# Designing a minibinder for a Fibrobacter family 2 glycosyltransferase

This site asks a binder to satisfy several kinds of chemistry at once. Hydrophobic side chains on the target's strands need covering, acidic residues lie close beside them, and backbone groups along strands and loops need hydrogen-bond partners once water is displaced.

The target is a glycosyltransferase family 2 protein from Fibrobacter sp., possibly a single domain of it, and the binder has 63 residues. All structures and changes in binding described here come from computation, not experiment.

Target sequence: MDDLKVSVIVPVYNVERYLDRCVGSIVGQTYKNLEIILVDDGSPDKSPEMCDVWAKKDARIKVIHKKNGGLGDARNAGLDVASGDLIGFVDSDDWCEPTMYEKMIASYKEHRMPVVVCDVWVDWENGWPSEKKCFGEGSVSWNRI

Starting binder: MYRFKALVYDEYGREALFEGEIDLSPDDPDVTAKDLAREALKQIKKKYGNNAKLPNMLVLPPR

Structure prediction before any mutation:
């Protein structure tokens, strides 16, 4: 039952190497009621074209092309057009576990928490053991950083 | 009043857990998730700048 719409805002700048993984992980979510807003922040690489290709593949995807203004300005531009009941932010060099939104929304409905944050795994480039960041009661899903 | 937490990475790659408060009433039917998200982004930008990373998902449900 996917009754709440989540607007997922994805700022895009210089991420041609990562964008397909990020958007694919959002498109592939088990929670289907998504509005996916890709905000091209004047990216100089192939990312703008890749956004448009994704929008042809999935009707939930909207693309905004704008002049470069930074990640914050890109997030605000996406927020300006968002129509969902809930708002999510995903950076374009990250990706999401397949059940992330399903679990976060189930936790929200069960516990009636006003903001849901998820635990994340931190993978260190220096070979240190990975660590889980826990954000308290009601944490449900994982983003891989 | 709404309270929130966000995992943020600043422009130097340093991890921070931002804790904020938004002075809007949970009982006000006119307050939307968009209103909450805009206030949260404003506070994060003020503290960490326009290019801080937000790897953690900020989901601001209505009331």
């Amino acid at each position: 039952m996917d009754d709440l719409k989540v607007s997922v805002i994805v700022p895009v700048y210089n991420v041609e190497r990562y964008l397909d993984r990020c958007v694919g992980s959002i498109v592939g979510q088990t929670y289907k009621n998504l509005e996916i807003i890709l905000v091209d922040d004047g990216s100089p690489d192939k990312s703008p074209e890749m956004c448009d290709v994704w929008a042809k593949k999935d009707a939930r995807i909207k693309v905004i092309h704008k002049k470069n203004g930074g990640l914050g300005d890109a997030r605000n531009a996406g927020l300006d057009v968002a129509s969902g009941d809930l708002i999510g932010f995903v950076d374009s060099d990250d990706w999401c576990e397949p059940t992330m939104y399903e679990k976060m929304i189930a936790s929200y409905k069960e516990h009636r928490m006003p903001v849901v944050v998820c635990d994340v795994w931190v993978d260190w480039e220096n070979g240190w053991p990975s660590e889980k960041k826990c954000f308290g009661e009601g944490s449900v899903s994982w983003n891989r950083i | 009043m709404y309270r929130f937490k966000a995992l943020v990475y600043d422009e130097y790659g340093r991890e921070a857990l931002f804790e904020g408060e938004i002075d809007l009433s949970p009982d006000d039917p006119d307050v939307t998730a968009k209103d909450l998200a805009r206030e949260a982004l404003k506070q994060i930008k003020k503290k960490y700048g326009n290019n801080a990373k937000l790897p953690n998902m900020l989901v601001l449900p209505p009331r």

Each design applies one or more swaps to the parent, the best binder so far, and is compared with it. Swaps are always in the binder.

## Design 1: Leu60Ala

Leu60Ala increases predicted affinity. Leu60, on the binder's third strand, rests against target Val115. Alanine instead meets target Leu86 and Tyr108 and forms a backbone hydrogen bond with Pro114, while binder Met57 picks up Val115. The smaller side chain probably lets the strand settle closer. This design becomes the parent.

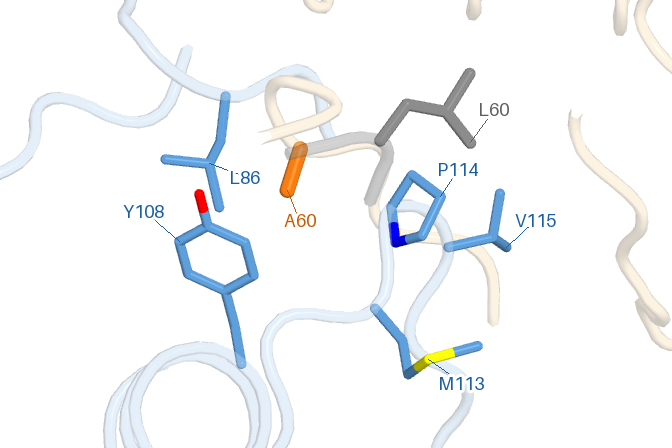
Leu60Ala near target Leu86, Tyr108, Pro114 and Val115, with the old side chain gray, the new one orange and target residues blue. Only one of the repeated predictions is pictured each time, with dashes for its possible hydrogen bonds; some don't hold up in repeat predictions, and the text doesn't count them.

## Design 2: Asn56Gln

With Asn56Gln, predicted affinity is essentially unchanged. In a binder loop, Asn56 touches target Val117, Cys118 and Val120 and hydrogen-bonds to the Cys118 backbone. The longer glutamine reaches Met100 and the backbone of Trp95 instead, apparently an even trade. The parent stays.

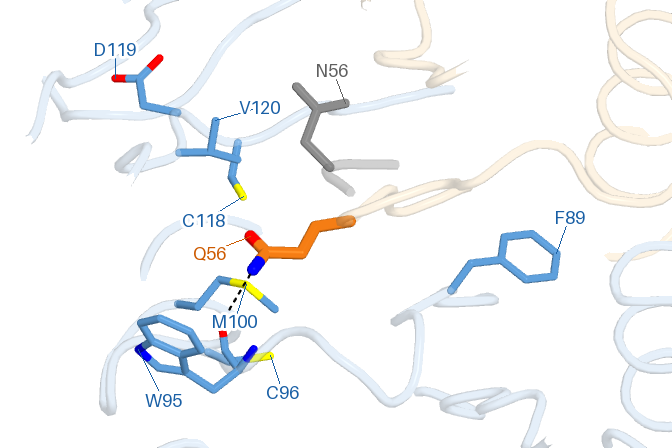
Asn56Gln with target Trp95, Met100, Cys118 and Val120.

## Design 3: Glu15Ile/Leu41Ile

Predicted affinity decreases with Glu15Ile/Leu41Ile. On the binder's second strand, isoleucine still touches target Lys133 but cannot keep glutamate's salt bridge. In the helix, Ile41 retains leucine's contacts with target Arg75 and Phe89. The lost charge pair is the likelier cause, though neither swap is tested alone.

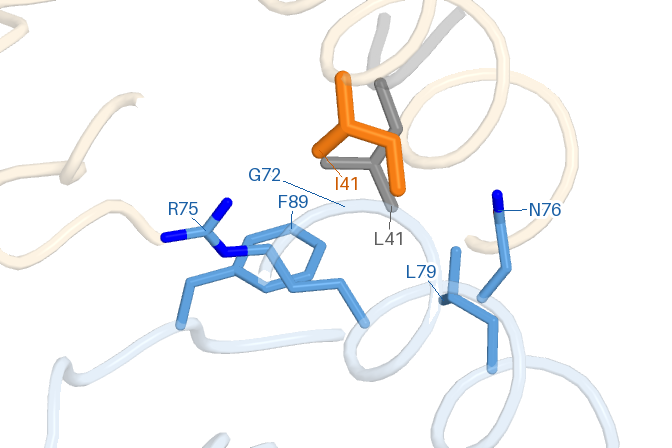
Leu41Ile with target Arg75, Leu79 and Phe89.

## Design 4: Lys45Tyr/Asn56Gln

Lys45Tyr/Asn56Gln lowers predicted affinity. Helix residue Lys45 only grazes target Asp73, whereas tyrosine lies against Gly72 and hydrogen-bonds to Arg75. Binder Asn50 also loses a hydrogen bond to the Gly72 backbone. Since Gln56 alone is neutral, suspicion falls on the tyrosine, which may crowd the neighboring binder loop.

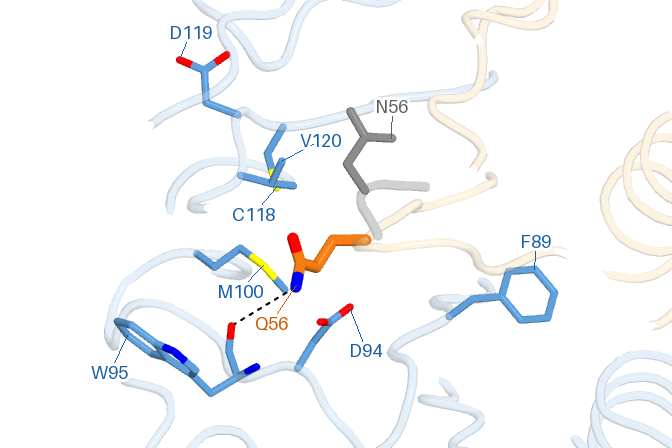
Asn56Gln in this double swap, with target Trp95, Met100 and Cys118.

## Design 5: Ala60Pro

Ala60Pro leaves predicted affinity about level. Proline keeps target Leu86 and Tyr108 and adds contact with Pro114, Val115 and Trp142. Having no amide hydrogen, it gives up alanine's backbone bond to Pro114, and the extra packing may compensate. The parent keeps Ala60.

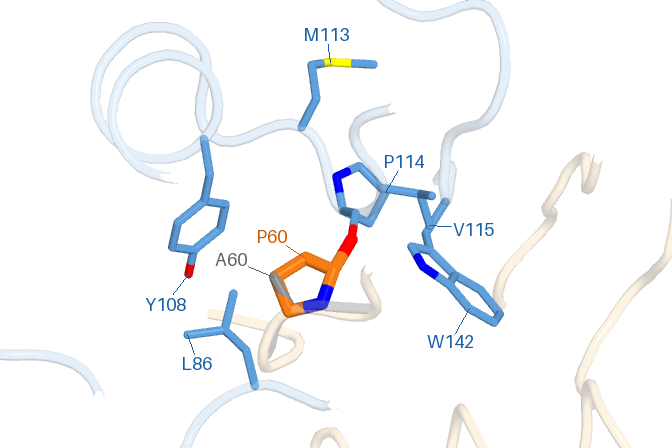
Ala60Pro among target Leu86, Tyr108, Pro114, Val115 and Trp142.

## Design 6: Leu7Met

Leu7Met brings a decrease in predicted affinity. From the binder's first strand, leucine covers target Val120 and Phe135. Methionine leaves both and just brushes Lys132, and binder Glu15 loses its salt bridge to Lys133. Branched leucine seems to fit this patch better than a flexible, unbranched chain.

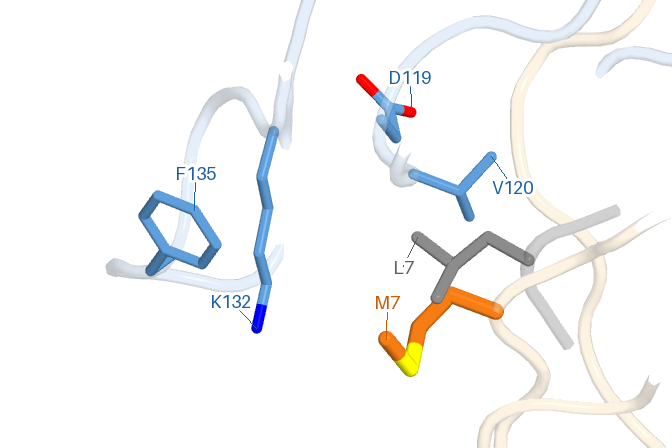
Leu7Met with target Val120, Lys132 and Phe135.

## Design 7: Lys34Pro/Lys53Glu

Predicted affinity falls with Lys34Pro/Lys53Glu. Helix residue Lys34 hydrogen-bonds to the backbone of target Leu79, Asp80 and Ala82, while proline merely touches Ile87. In the binder loop, Lys53 forms salt bridges with target Asp93 and Asp94, while glutamate puts negative charge beside Asp91 and Asp93. Either swap could explain the decrease.

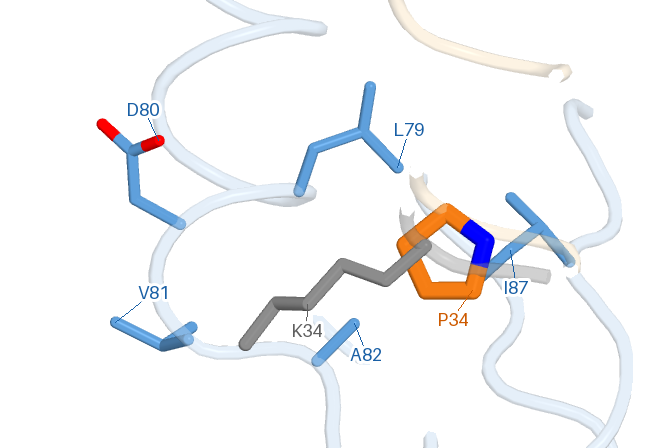
Lys34Pro with target Leu79, Asp80, Ala82 and Ile87.

## Design 8: Arg3Tyr/Leu41Tyr

Arg3Tyr/Leu41Tyr sharply decreases predicted affinity. Binder position 3 makes no steady contact with either side chain. Tyr41 gains hydrogen bonds to target Gly72 and Arg75 but abandons leucine's contact with Phe89, and binder Ala37 loses Leu79. The larger ring plausibly unseats the helix, although an indirect effect of Tyr3 cannot be excluded.

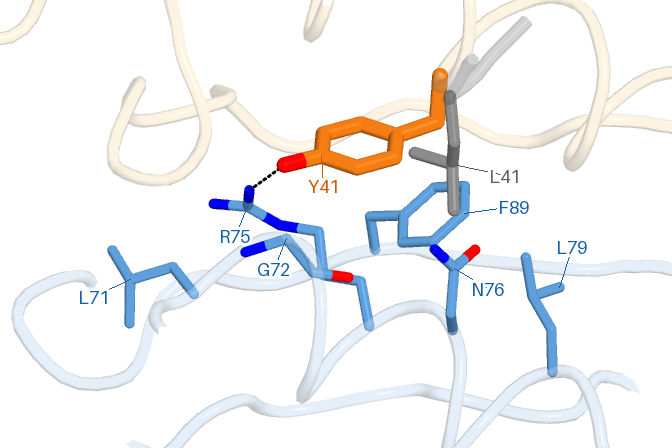
Leu41Tyr with target Gly72, Arg75, Leu79 and Phe89.

## Design 9: Asn56Leu/Val59Tyr

For Asn56Leu/Val59Tyr, predicted affinity decreases. Leu56 touches target Val90, Met100 and Cys118 but cannot make asparagine's side-chain hydrogen bond. On the third strand, Tyr59 keeps the backbone bond to target Ile87 and adds contact with Ile87, Phe89 and Val115. Binder Met57, however, loses both its packing and its backbone bond with Phe89, so the added hydrophobic surface may come at the expense of backbone pairing.

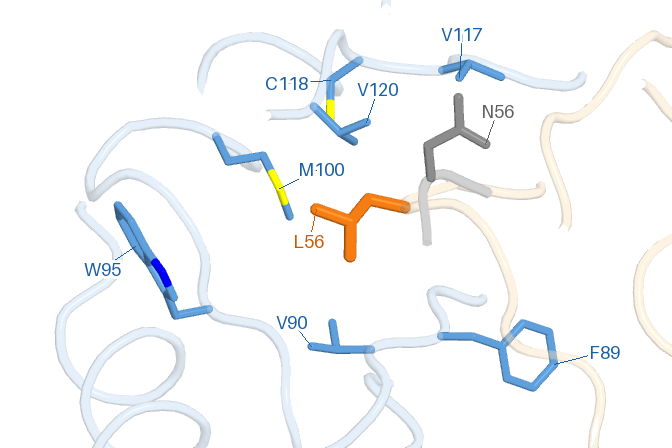
Asn56Leu with target Val90, Met100, Cys118 and Val120.

## Design 10: Ser25Asp

Ser25Asp makes no appreciable difference to predicted affinity. Neither side chain at this binder loop position has a steady target contact, so the new charge probably just faces solvent. The parent is retained.

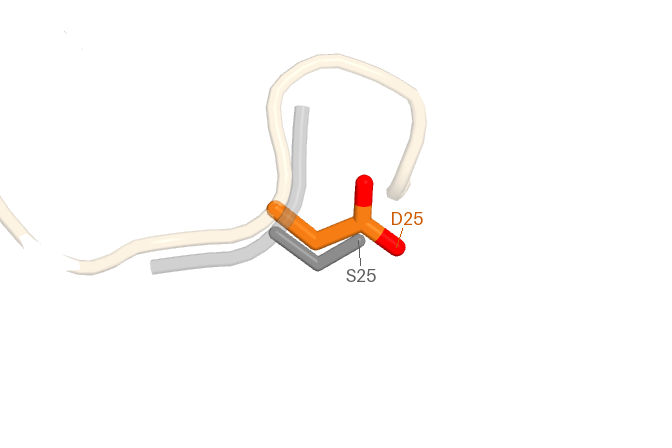
Ser25Asp, with no target residue close enough to be drawn.

## Design 11: Gln43Leu/Leu58His

Predicted affinity increases with Gln43Leu/Leu58His. Helix position 43 has no steady target contact before or after. On the third strand, histidine keeps leucine's contacts with target Tyr101 and Met104 and its backbone bond to Val116. It gives up Leu86, meets Gly88 and adds a hydrogen bond to Tyr101.

A ring that both packs and hydrogen-bonds suits a tyrosine neighbor, making His58 the likelier source of the gain, though it is not tested alone. Both swaps carry forward into the new parent.

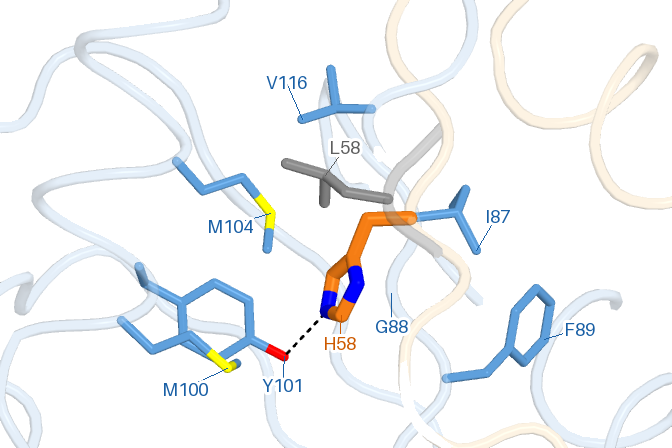
Leu58His with target Gly88, Tyr101, Met104 and Val116.

## Design 12: Lys5Val/Lys53Met

Lys5Val/Lys53Met reduces predicted affinity. Position 5, on the binder's first strand, is at the fringe of the interface with either residue. Met53 still lies against target Asp91 but loses lysine's salt bridge to Asp93. As in design 7, this suggests that the acidic loop favors a positive partner, though again a second swap is present.

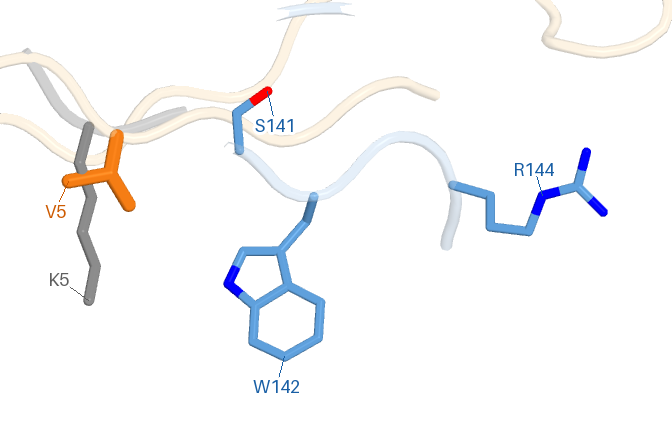
Lys5Val near target Ser141, Trp142 and Arg144.

## Design 13: Phe4Trp

With Phe4Trp, predicted affinity goes down. Phenylalanine on the binder's first strand rests against target Trp142, whereas tryptophan contacts Val115 instead. The larger ring appears to sacrifice a useful aromatic pairing.

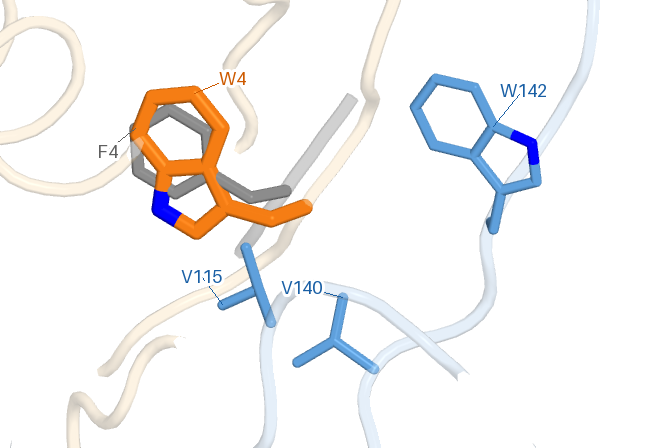
Phe4Trp with target Val115 and Trp142.

## Design 14: Lys34Leu/Ala60Leu

Lys34Leu/Ala60Leu causes a large decrease in predicted affinity. Leu34 still touches target Leu79 but cannot make lysine's hydrogen bonds to the backbone there. Leu60 reaches target Met104 and Val115 but loses Pro114, including the backbone bond, and binder Pro61 loses Leu86. Design 1 already favors alanine over leucine here, and removing Lys34 probably adds to the cost.

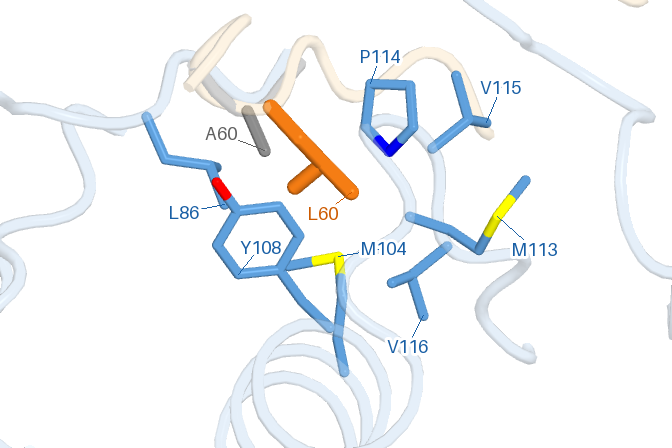
Ala60Leu among target Leu86, Met104, Tyr108, Pro114 and Val115.

## Design 15: Asn51Asp/Asn56Phe

Predicted affinity decreases steeply with Asn51Asp/Asn56Phe, both in the same binder loop. Asp51 preserves the hydrogen bond to the backbone of target Leu71 but brings negative charge to an acidic site. Phe56 trades the Cys118 hydrogen bond for contact with target Val90, Trp95, Cys96 and Met100. A bulky ring beside unpaired backbone groups may be costly, but the contacts do not settle which swap matters more.

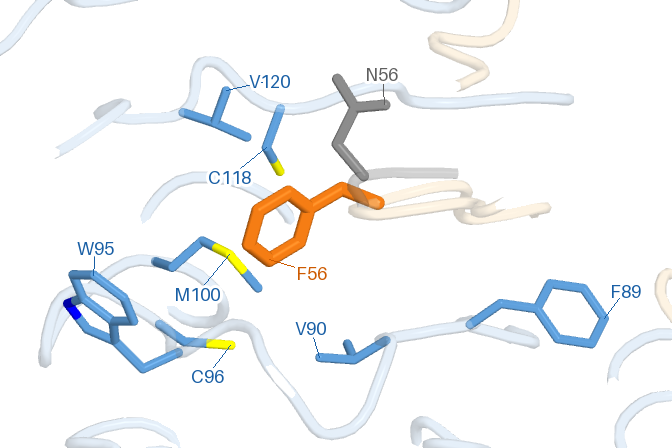
Asn56Phe with target Val90, Trp95, Cys96, Met100 and Cys118.

## Design 16: Pro55Arg

Pro55Arg decreases predicted affinity. The binder's loop proline only lightly touches target Phe89, Asp91 and Asp94, while arginine forms a salt bridge with Asp94. The contacts do not explain the result; proline's rigidity may help hold the loop in shape.

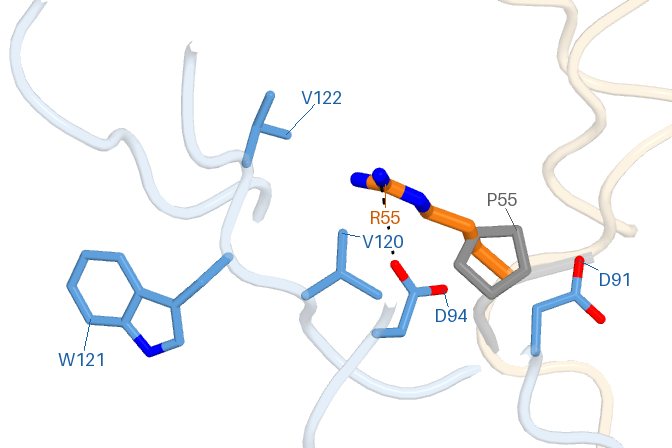
Pro55Arg with target Asp91, Asp94 and Val120.

## The resulting binder

The best overall is design 11, which carries Gln43Leu/Leu58His/Leu60Ala. Its predicted affinity is higher than that of the starting binder, and its interface is modelled with confidence.

Final binder: MYRFKALVYDEYGREALFEGEIDLSPDDPDVTAKDLAREALKLIKKKYGNNAKLPNMHVAPPR

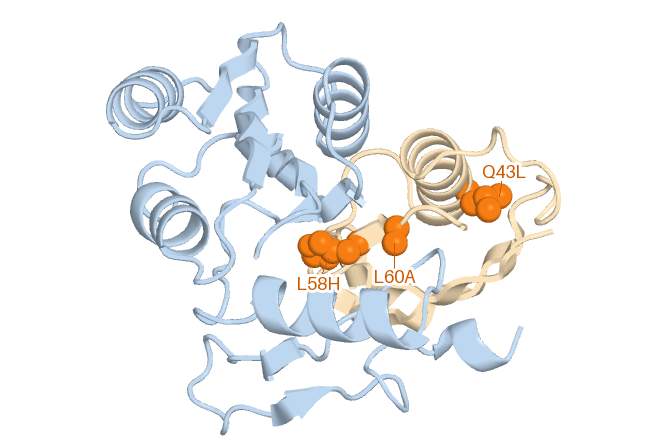
The whole final complex, with the target pale blue, the binder pale orange and side chains that differ from the start as orange spheres.

## What this target wants

The predictions favor a binder whose residues 57 to 60 pair closely with the backbone of target Phe89, Val116, Ile87 and Pro114. Position 60 should be compact, with alanine or proline preferred to leucine. Histidine at 58 appears to suit target Tyr101. Position 56 accepts asparagine or glutamine, both able to hydrogen-bond to target backbone.

Around this core, the modelled interface favors hydrophobic residues of matched size: binder Phe4 against target Trp142, Leu7 against Phe135, and Ala37 and Leu41 over Phe89. Evidence from paired swaps supports keeping binder Lys34 at the target backbone around Asp80, Lys53 near Asp93 and Glu15 opposite Lys133.

The predictions argue against removing those charges, replacing binder Pro55 with arginine, or putting bulky aromatics at 41, 45 or 56. New contacts often fail to raise predicted affinity when they displace existing ones.